A binder for this site faced a mixed chemical problem: exposed leucine and methionine side chains, which favor burial, lay among lysines and glutamates, which favor water or an opposite charge. The largely helical target was a membrane protein from Steroidobacteraceae, or possibly one domain of it.

Target sequence: MAAFGADAISAKDFVKKAGEAGAAEVAMGKLGAEKATNADVKAFAQKMVTDHTKANKELMAAAKSKGLEVPTEPGLMHKGMKEKFEHQAADNDFNEDFMEQMVKDHEAAVELFQTAANDTTLDPELRALAKKTLPTLQQHLADARKLEAKFDDKE

Starting binder, an 88-residue miniprotein: QKNYKKELDELMKGFVLLVKKELKKKKEDEDPDEIAEEAKEKFENFRKEISSIIYISDEQFKKLKTKLRNIINNFFKKRKEKRKKRKQ

The two are predicted to dock like this:
């Protein structure tokens, strides 16, 4: 009974995690767009701002119709990571570390959204949103891995 | 598994920087006990977030807790010194 609650508790956890992650990607995207010194990394970061801003608005709309609050700020882990990157020198190590973080973030996001998309007990609208968004997250992950690999190969 | 120790160090460094930034925003008339309790709550929430992603030993979190305590104590020490100056 209390352990799972109805779909609202499950929907609540999805909205919380997705909202925090989305806010983090917009914040990190803005940082990367301003601070990265590699053109492909800057372009990737700008795409994160654009795509995640759009995805965040869609999440907020779907969550609002269900009476669910969407976090508008990153979680503490990502807030801390942003501070770390802000204090880091704007060099090629920044470019590499930033893309490594983008891979980790998008691996987590793909897992979250894949879980939601496959969960037949999740609110149908939120499930449909997860299915709709998942291809974009998968593309982001693929692009991030490709860019990250370029830095590893030069080692 | 690769870079787990490095990843933890980076996360802890980031959290320390976040706490320092947040402390700088605190107004002089804010209750020191409330500031300390807020920092403690943030630390526990940070611990929960990280534990959901990677395994972290109690000793690793103890080191971070000690570092956080020192940062908070130093913040209050600096404020106490500043108040003494204004009263003279």

All structures and binding effects described here were predicted, not measured. Each step edited the baseline, the best binder so far.

## Step 1: Positions 17, 18, 35 and 44

Leucine 17 to glutamate, leucine 18 to serine, isoleucine 35 to valine and glutamate 44 to aspartate together sharply reduced predicted binding. No reliable pose remained. The leucines, on the binder's first helix, had covered target Lys79, Glu83, Lys84 and His87, while the other positions made no steady contact. Losing that nonpolar cover was the likeliest cause.

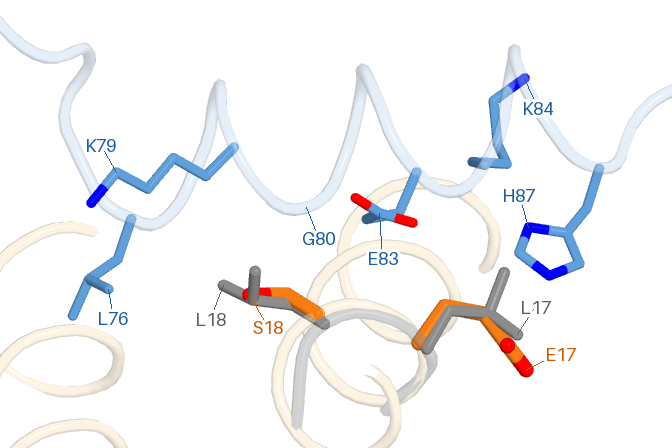
Leucine 17 to glutamate and leucine 18 to serine, overlaid on the earlier pose near target Lys79, Glu83, Lys84 and His87, with old side chains gray, new ones orange and target residues blue. Throughout, dashed lines are the polar contacts of just the one model drawn; some don't hold up in repeat predictions, and the text doesn't count them.

## Step 2: Position 10

With glutamate 10 to leucine, computed binding fell steeply. The first-helix glutamate had formed a salt bridge with target Lys84, and the variant found no dependable placement. A purely nonpolar group probably suited this charged neighbor poorly.

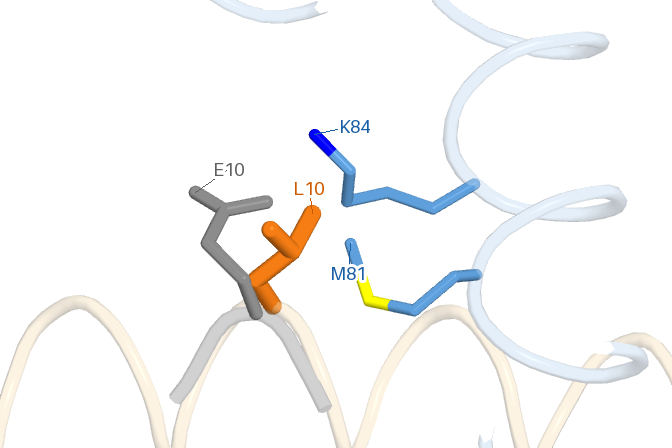
Glutamate 10 to leucine, superimposed on the earlier pose beside target Met81 and Lys84.

## Step 3: Positions 11 and 50

Leucine 11 to tyrosine with isoleucine 50 to valine strengthened the modelled interaction and became the baseline. Tyr11, like the leucine, lay against target Met77 and Met81. On the second helix, Val50 grazed target Met77 as binder Ile53 drew away. Aromatic rings pair well with methionine sulfur, a plausible explanation, although neither edit was tested alone.

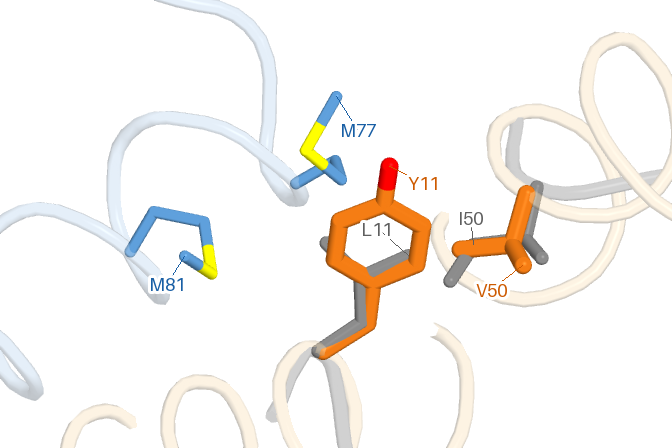
Leucine 11 to tyrosine and isoleucine 50 to valine, with target Met77 and Met81.

## Step 4: Position 46

Phenylalanine 46 to leucine scored far below the baseline. The second-helix ring had rested on target Leu76 and Met77, and without it the pose became uncertain. Leucine was also hydrophobic, so size or flatness apparently mattered.

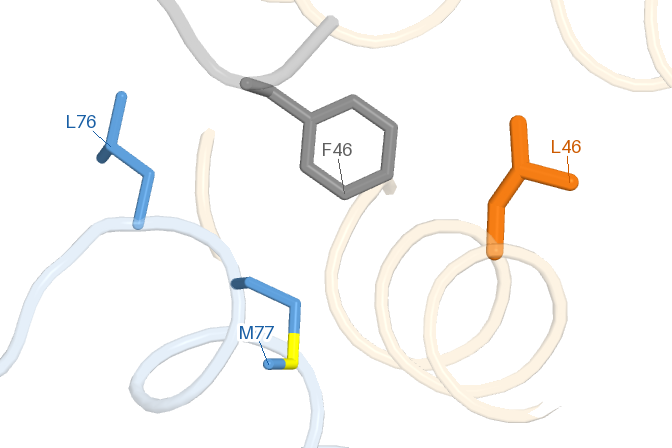
Phenylalanine 46 to leucine, placed on the earlier pose by target Leu76 and Met77.

## Step 5: Positions 18, 21, 45 and 49

Leucine 18 to methionine, lysine 21 to histidine, asparagine 45 to isoleucine and glutamate 49 to glutamine greatly weakened the modelled interaction, leaving no credible complex. Binder Lys21 had paired with target Glu83, and binder Glu49 had hydrogen-bonded to the backbone of target Leu76 and Met77. Removing these charges may have loosened both helices, but no edit was isolated.

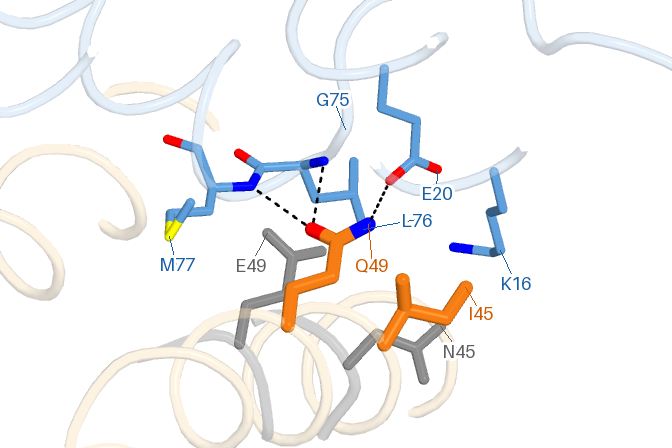
Glutamate 49 to glutamine and asparagine 45 to isoleucine, near target Gly75, Leu76 and Met77.

## Step 6: Position 11

Predicted binding was greatly reduced by tyrosine 11 to alanine. The binder no longer settled convincingly, presumably because a methyl group could not span target Met77 and Met81 as the ring had.

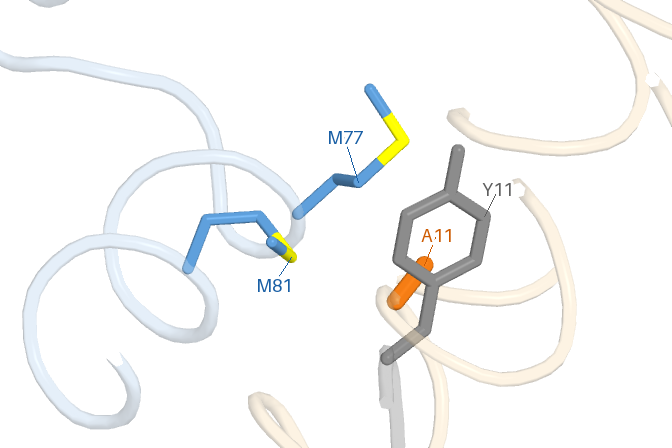
Tyrosine 11 to alanine, beside target Met77 and Met81.

## Step 7: Positions 11 and 49

Tyrosine 11 to isoleucine plus glutamate 49 to aspartate sent computed binding far down, with no trustworthy pose. Isoleucine, branched near its backbone, may have fitted the target methionines poorly. Aspartate kept the charge but may have been too short to reach the target backbone.

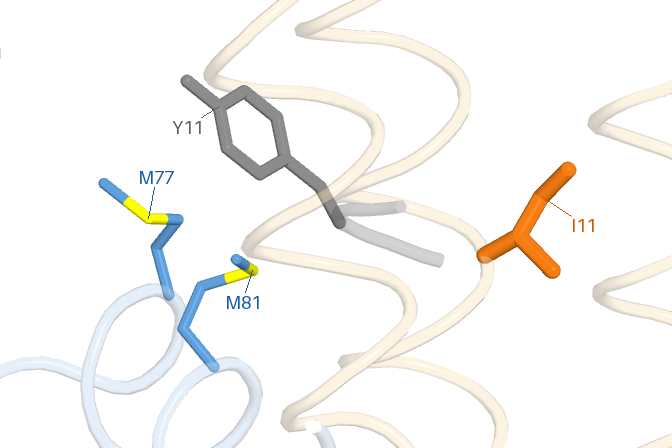
Tyrosine 11 to isoleucine, overlaid on the earlier pose at target Met77 and Met81.

## Step 8: Positions 7, 11, 15 and 49

Combining glutamate 7 to methionine, tyrosine 11 to histidine, phenylalanine 15 to leucine and glutamate 49 to aspartate scored far below the baseline. The binding geometry was unresolved. Binder Glu7 had bridged to target Lys104, and binder Phe15 had only brushed target Gly80. The shortened acid and the smaller, more polar ring at position 11 were also suspects.

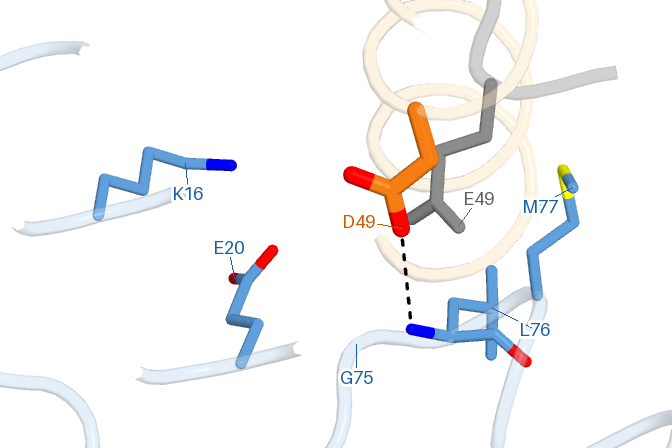
Glutamate 49 to aspartate, near target Gly75, Leu76 and Met77.

## Step 9: Positions 7, 10, 42 and 53

Glutamate 7 to proline, glutamate 10 to serine, lysine 42 to asparagine and isoleucine 53 to glutamate left predicted binding essentially unchanged, and the baseline stayed. Pro7 still met target Lys104, and Ser10 met target Met81 and Lys84, without the former salt bridges. Asn42 stayed on target Leu76, and Glu53 reached target Met77. The bridges seemed dispensable in this combination, suggesting that Leu10 had suffered from its own shape or greasiness.

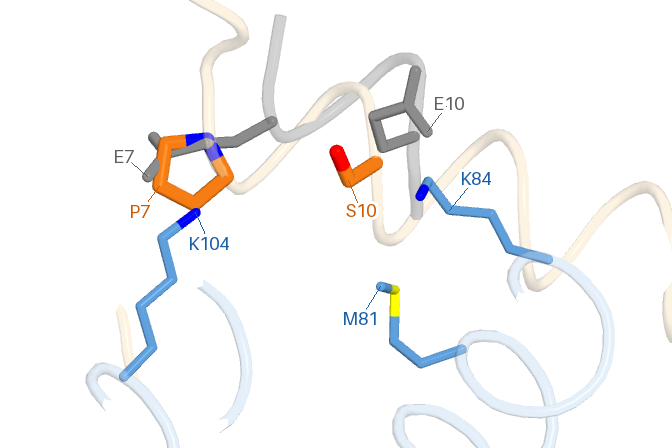
Glutamate 10 to serine and glutamate 7 to proline, with target Met81, Lys84 and Lys104.

## Step 10: Position 42

The modelled interaction became much weaker with lysine 42 to arginine. The second-helix lysine had leaned on target Leu76, whereas the variant could not be placed reliably. Arginine preserved the charge, and the contacts did not explain the drop.

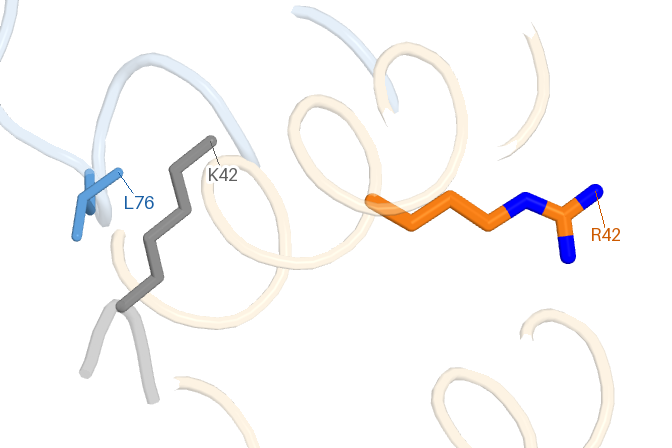
Lysine 42 to arginine, superimposed on the earlier pose next to target Leu76.

## Step 11: Position 46

Phenylalanine 46 to tryptophan raised computed binding and was carried forward. The new ring kept target Leu76 but engaged Met77 less clearly. Given the earlier leucine result, a broad aromatic face probably covered target Leu76 best.

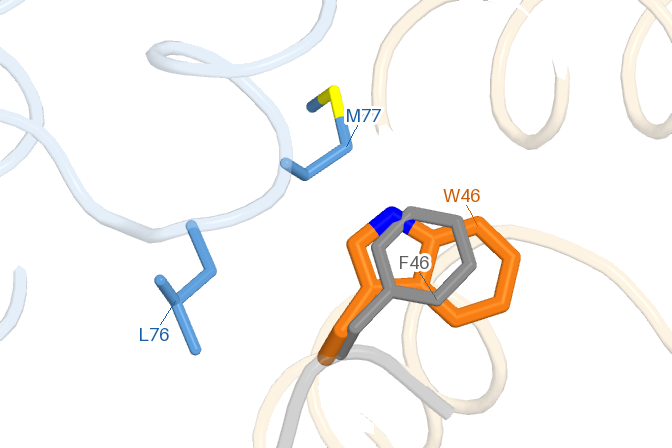
Phenylalanine 46 to tryptophan, with target Leu76 and Met77.

## Step 12: Position 45

Asparagine 45 to glutamine improved predicted binding and joined the baseline. The second-helix asparagine had scarcely reached target Leu76, but glutamine lay against it. The extra methylene probably supplied reach while preserving a water-friendly amide.

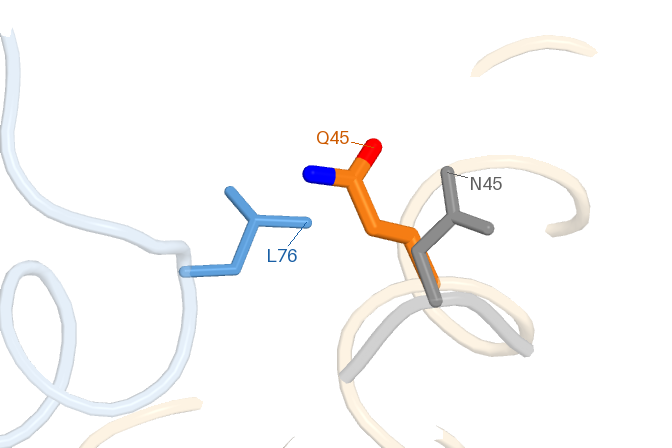
Asparagine 45 to glutamine, beside target Leu76.

## Step 13: Positions 10, 18, 43 and 76

Glutamate 10 to asparagine, leucine 18 to tyrosine, phenylalanine 43 to leucine and phenylalanine 76 to leucine scored above the baseline, and all were kept. Asn10 touched target Met81 and Lys84 without a salt bridge. Position 18 shifted from target Gly80 and Glu83 toward Leu76 while retaining Lys79, and binder Ile53 returned to target Met77. Binder positions 43 and 76 made no lasting target contact. Further aromatic cover of target Leu76 may have helped, but the credit could not be divided.

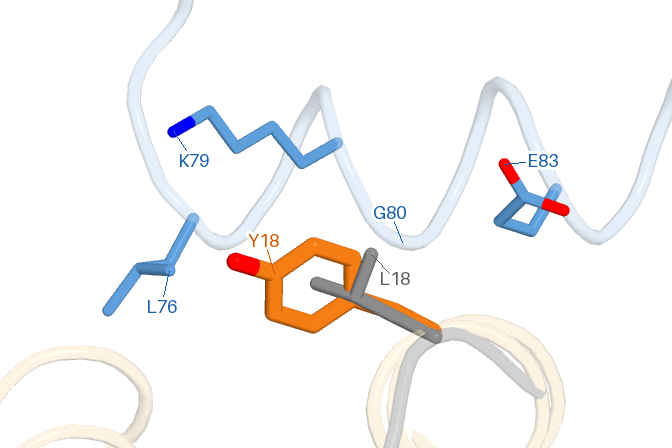
Leucine 18 to tyrosine, with target Leu76, Lys79, Gly80 and Glu83.

## Step 14: Positions 7 and 49

Computed binding dropped heavily after glutamate 7 to glycine and glutamate 49 to valine. Gly7 lost target Lys104, while Val49 merely skimmed target Met77 and could not form the glutamate's hydrogen bonds to the backbone. Since position 7 had tolerated proline, the edit at 49 was the likelier cause.

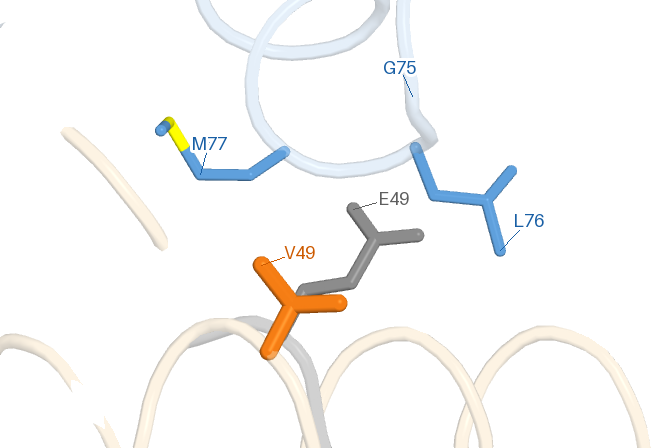
Glutamate 49 to valine, near target Gly75, Leu76 and Met77.

## Step 15: Positions 7 and 42

Glutamate 7 to threonine with lysine 42 to arginine scored about level with the baseline and was not kept. Thr7 touched target Lys104 without a salt bridge, and Arg42 rested on target Leu76. Binder Tyr11 gained target Gln101, while binder Ile53 lost target Met77. Arginine's earlier penalty thus appeared to depend on the surrounding sequence.

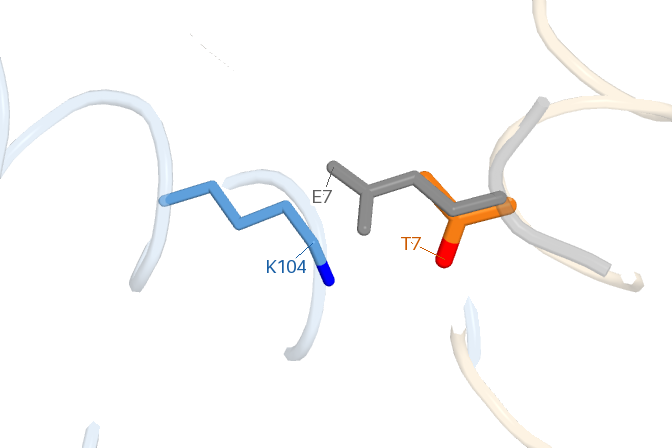
Glutamate 7 to threonine, beside target Lys104.

## Step 16: Positions 10, 15, 46 and 49

Asparagine 10 to tryptophan, phenylalanine 15 to tyrosine, tryptophan 46 to valine and glutamate 49 to phenylalanine made the modelled interaction far weaker. No convincing arrangement emerged. The set removed Trp46's ring from target Leu76 and Glu49's hydrogen bonds, and put bulk beside target Lys84. Any of these might have sufficed.

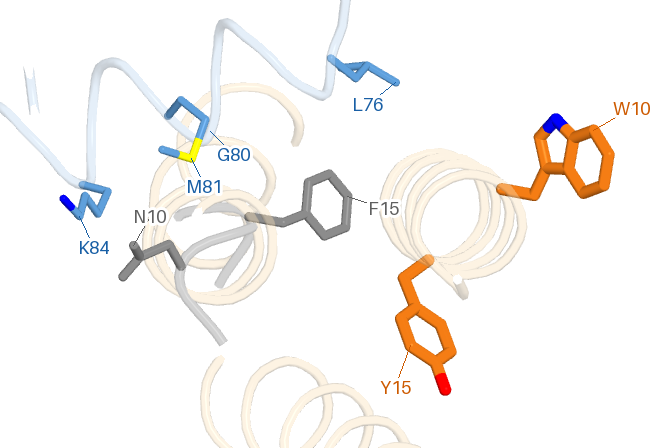
Asparagine 10 to tryptophan and phenylalanine 15 to tyrosine, overlaid on the earlier pose near target Leu76, Gly80, Met81 and Lys84.

## Step 17: Position 14

Glycine 14 to serine reduced predicted binding. The first-helix glycine had lightly touched target Gly80, Glu83 and Lys84. Serine pressed on target Gly80 and Met81, and binder Leu17 lost target His87. Even this small side chain probably nudged the helices apart.

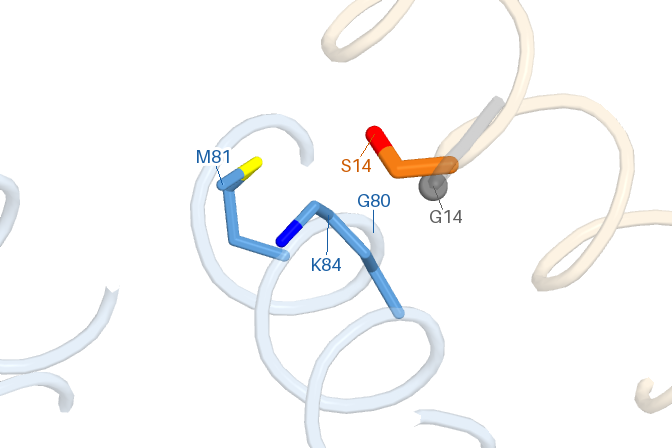
Glycine 14 to serine, with target Gly80, Met81 and Lys84.

## The resulting design

The best binder came from step 13 and retained the edits of steps 3, 11 and 12. It scored far above the start, with a confidently predicted interface.

Final sequence: QKNYKKELDNYMKGFVLYVKKELKKKKEDEDPDEIAEEAKEKLEQWRKEVSSIIYISDEQFKKLKTKLRNIINNFLKKRKEKRKKRKQ

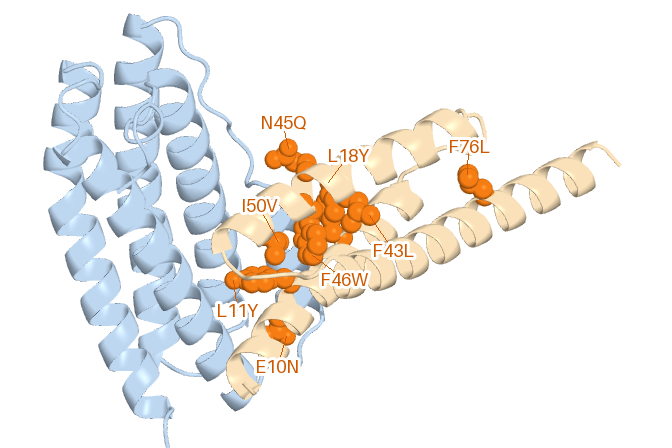
The final complex, with the target pale blue, the binder pale orange and side chains that differ from the start as orange spheres.

The predictions favored broad aromatic cover of the target's nonpolar patch: binder Tyr11 on target Met77 and Met81, and binder Trp46 on target Leu76, supported by Gln45 and possibly Tyr18. They also favored Glu49 against the target backbone, and Leu17 and Lys21 by target Glu83, although these were replaced only alongside other edits.

Binder position 10 appeared to suit polar residues, position 14 did better as glycine than serine, and position 7 did not need its charge. The predictions argued against shrinking side chains at 11 or 46, placing large hydrophobic residues at 10, and assuming that arginine could always replace lysine at 42.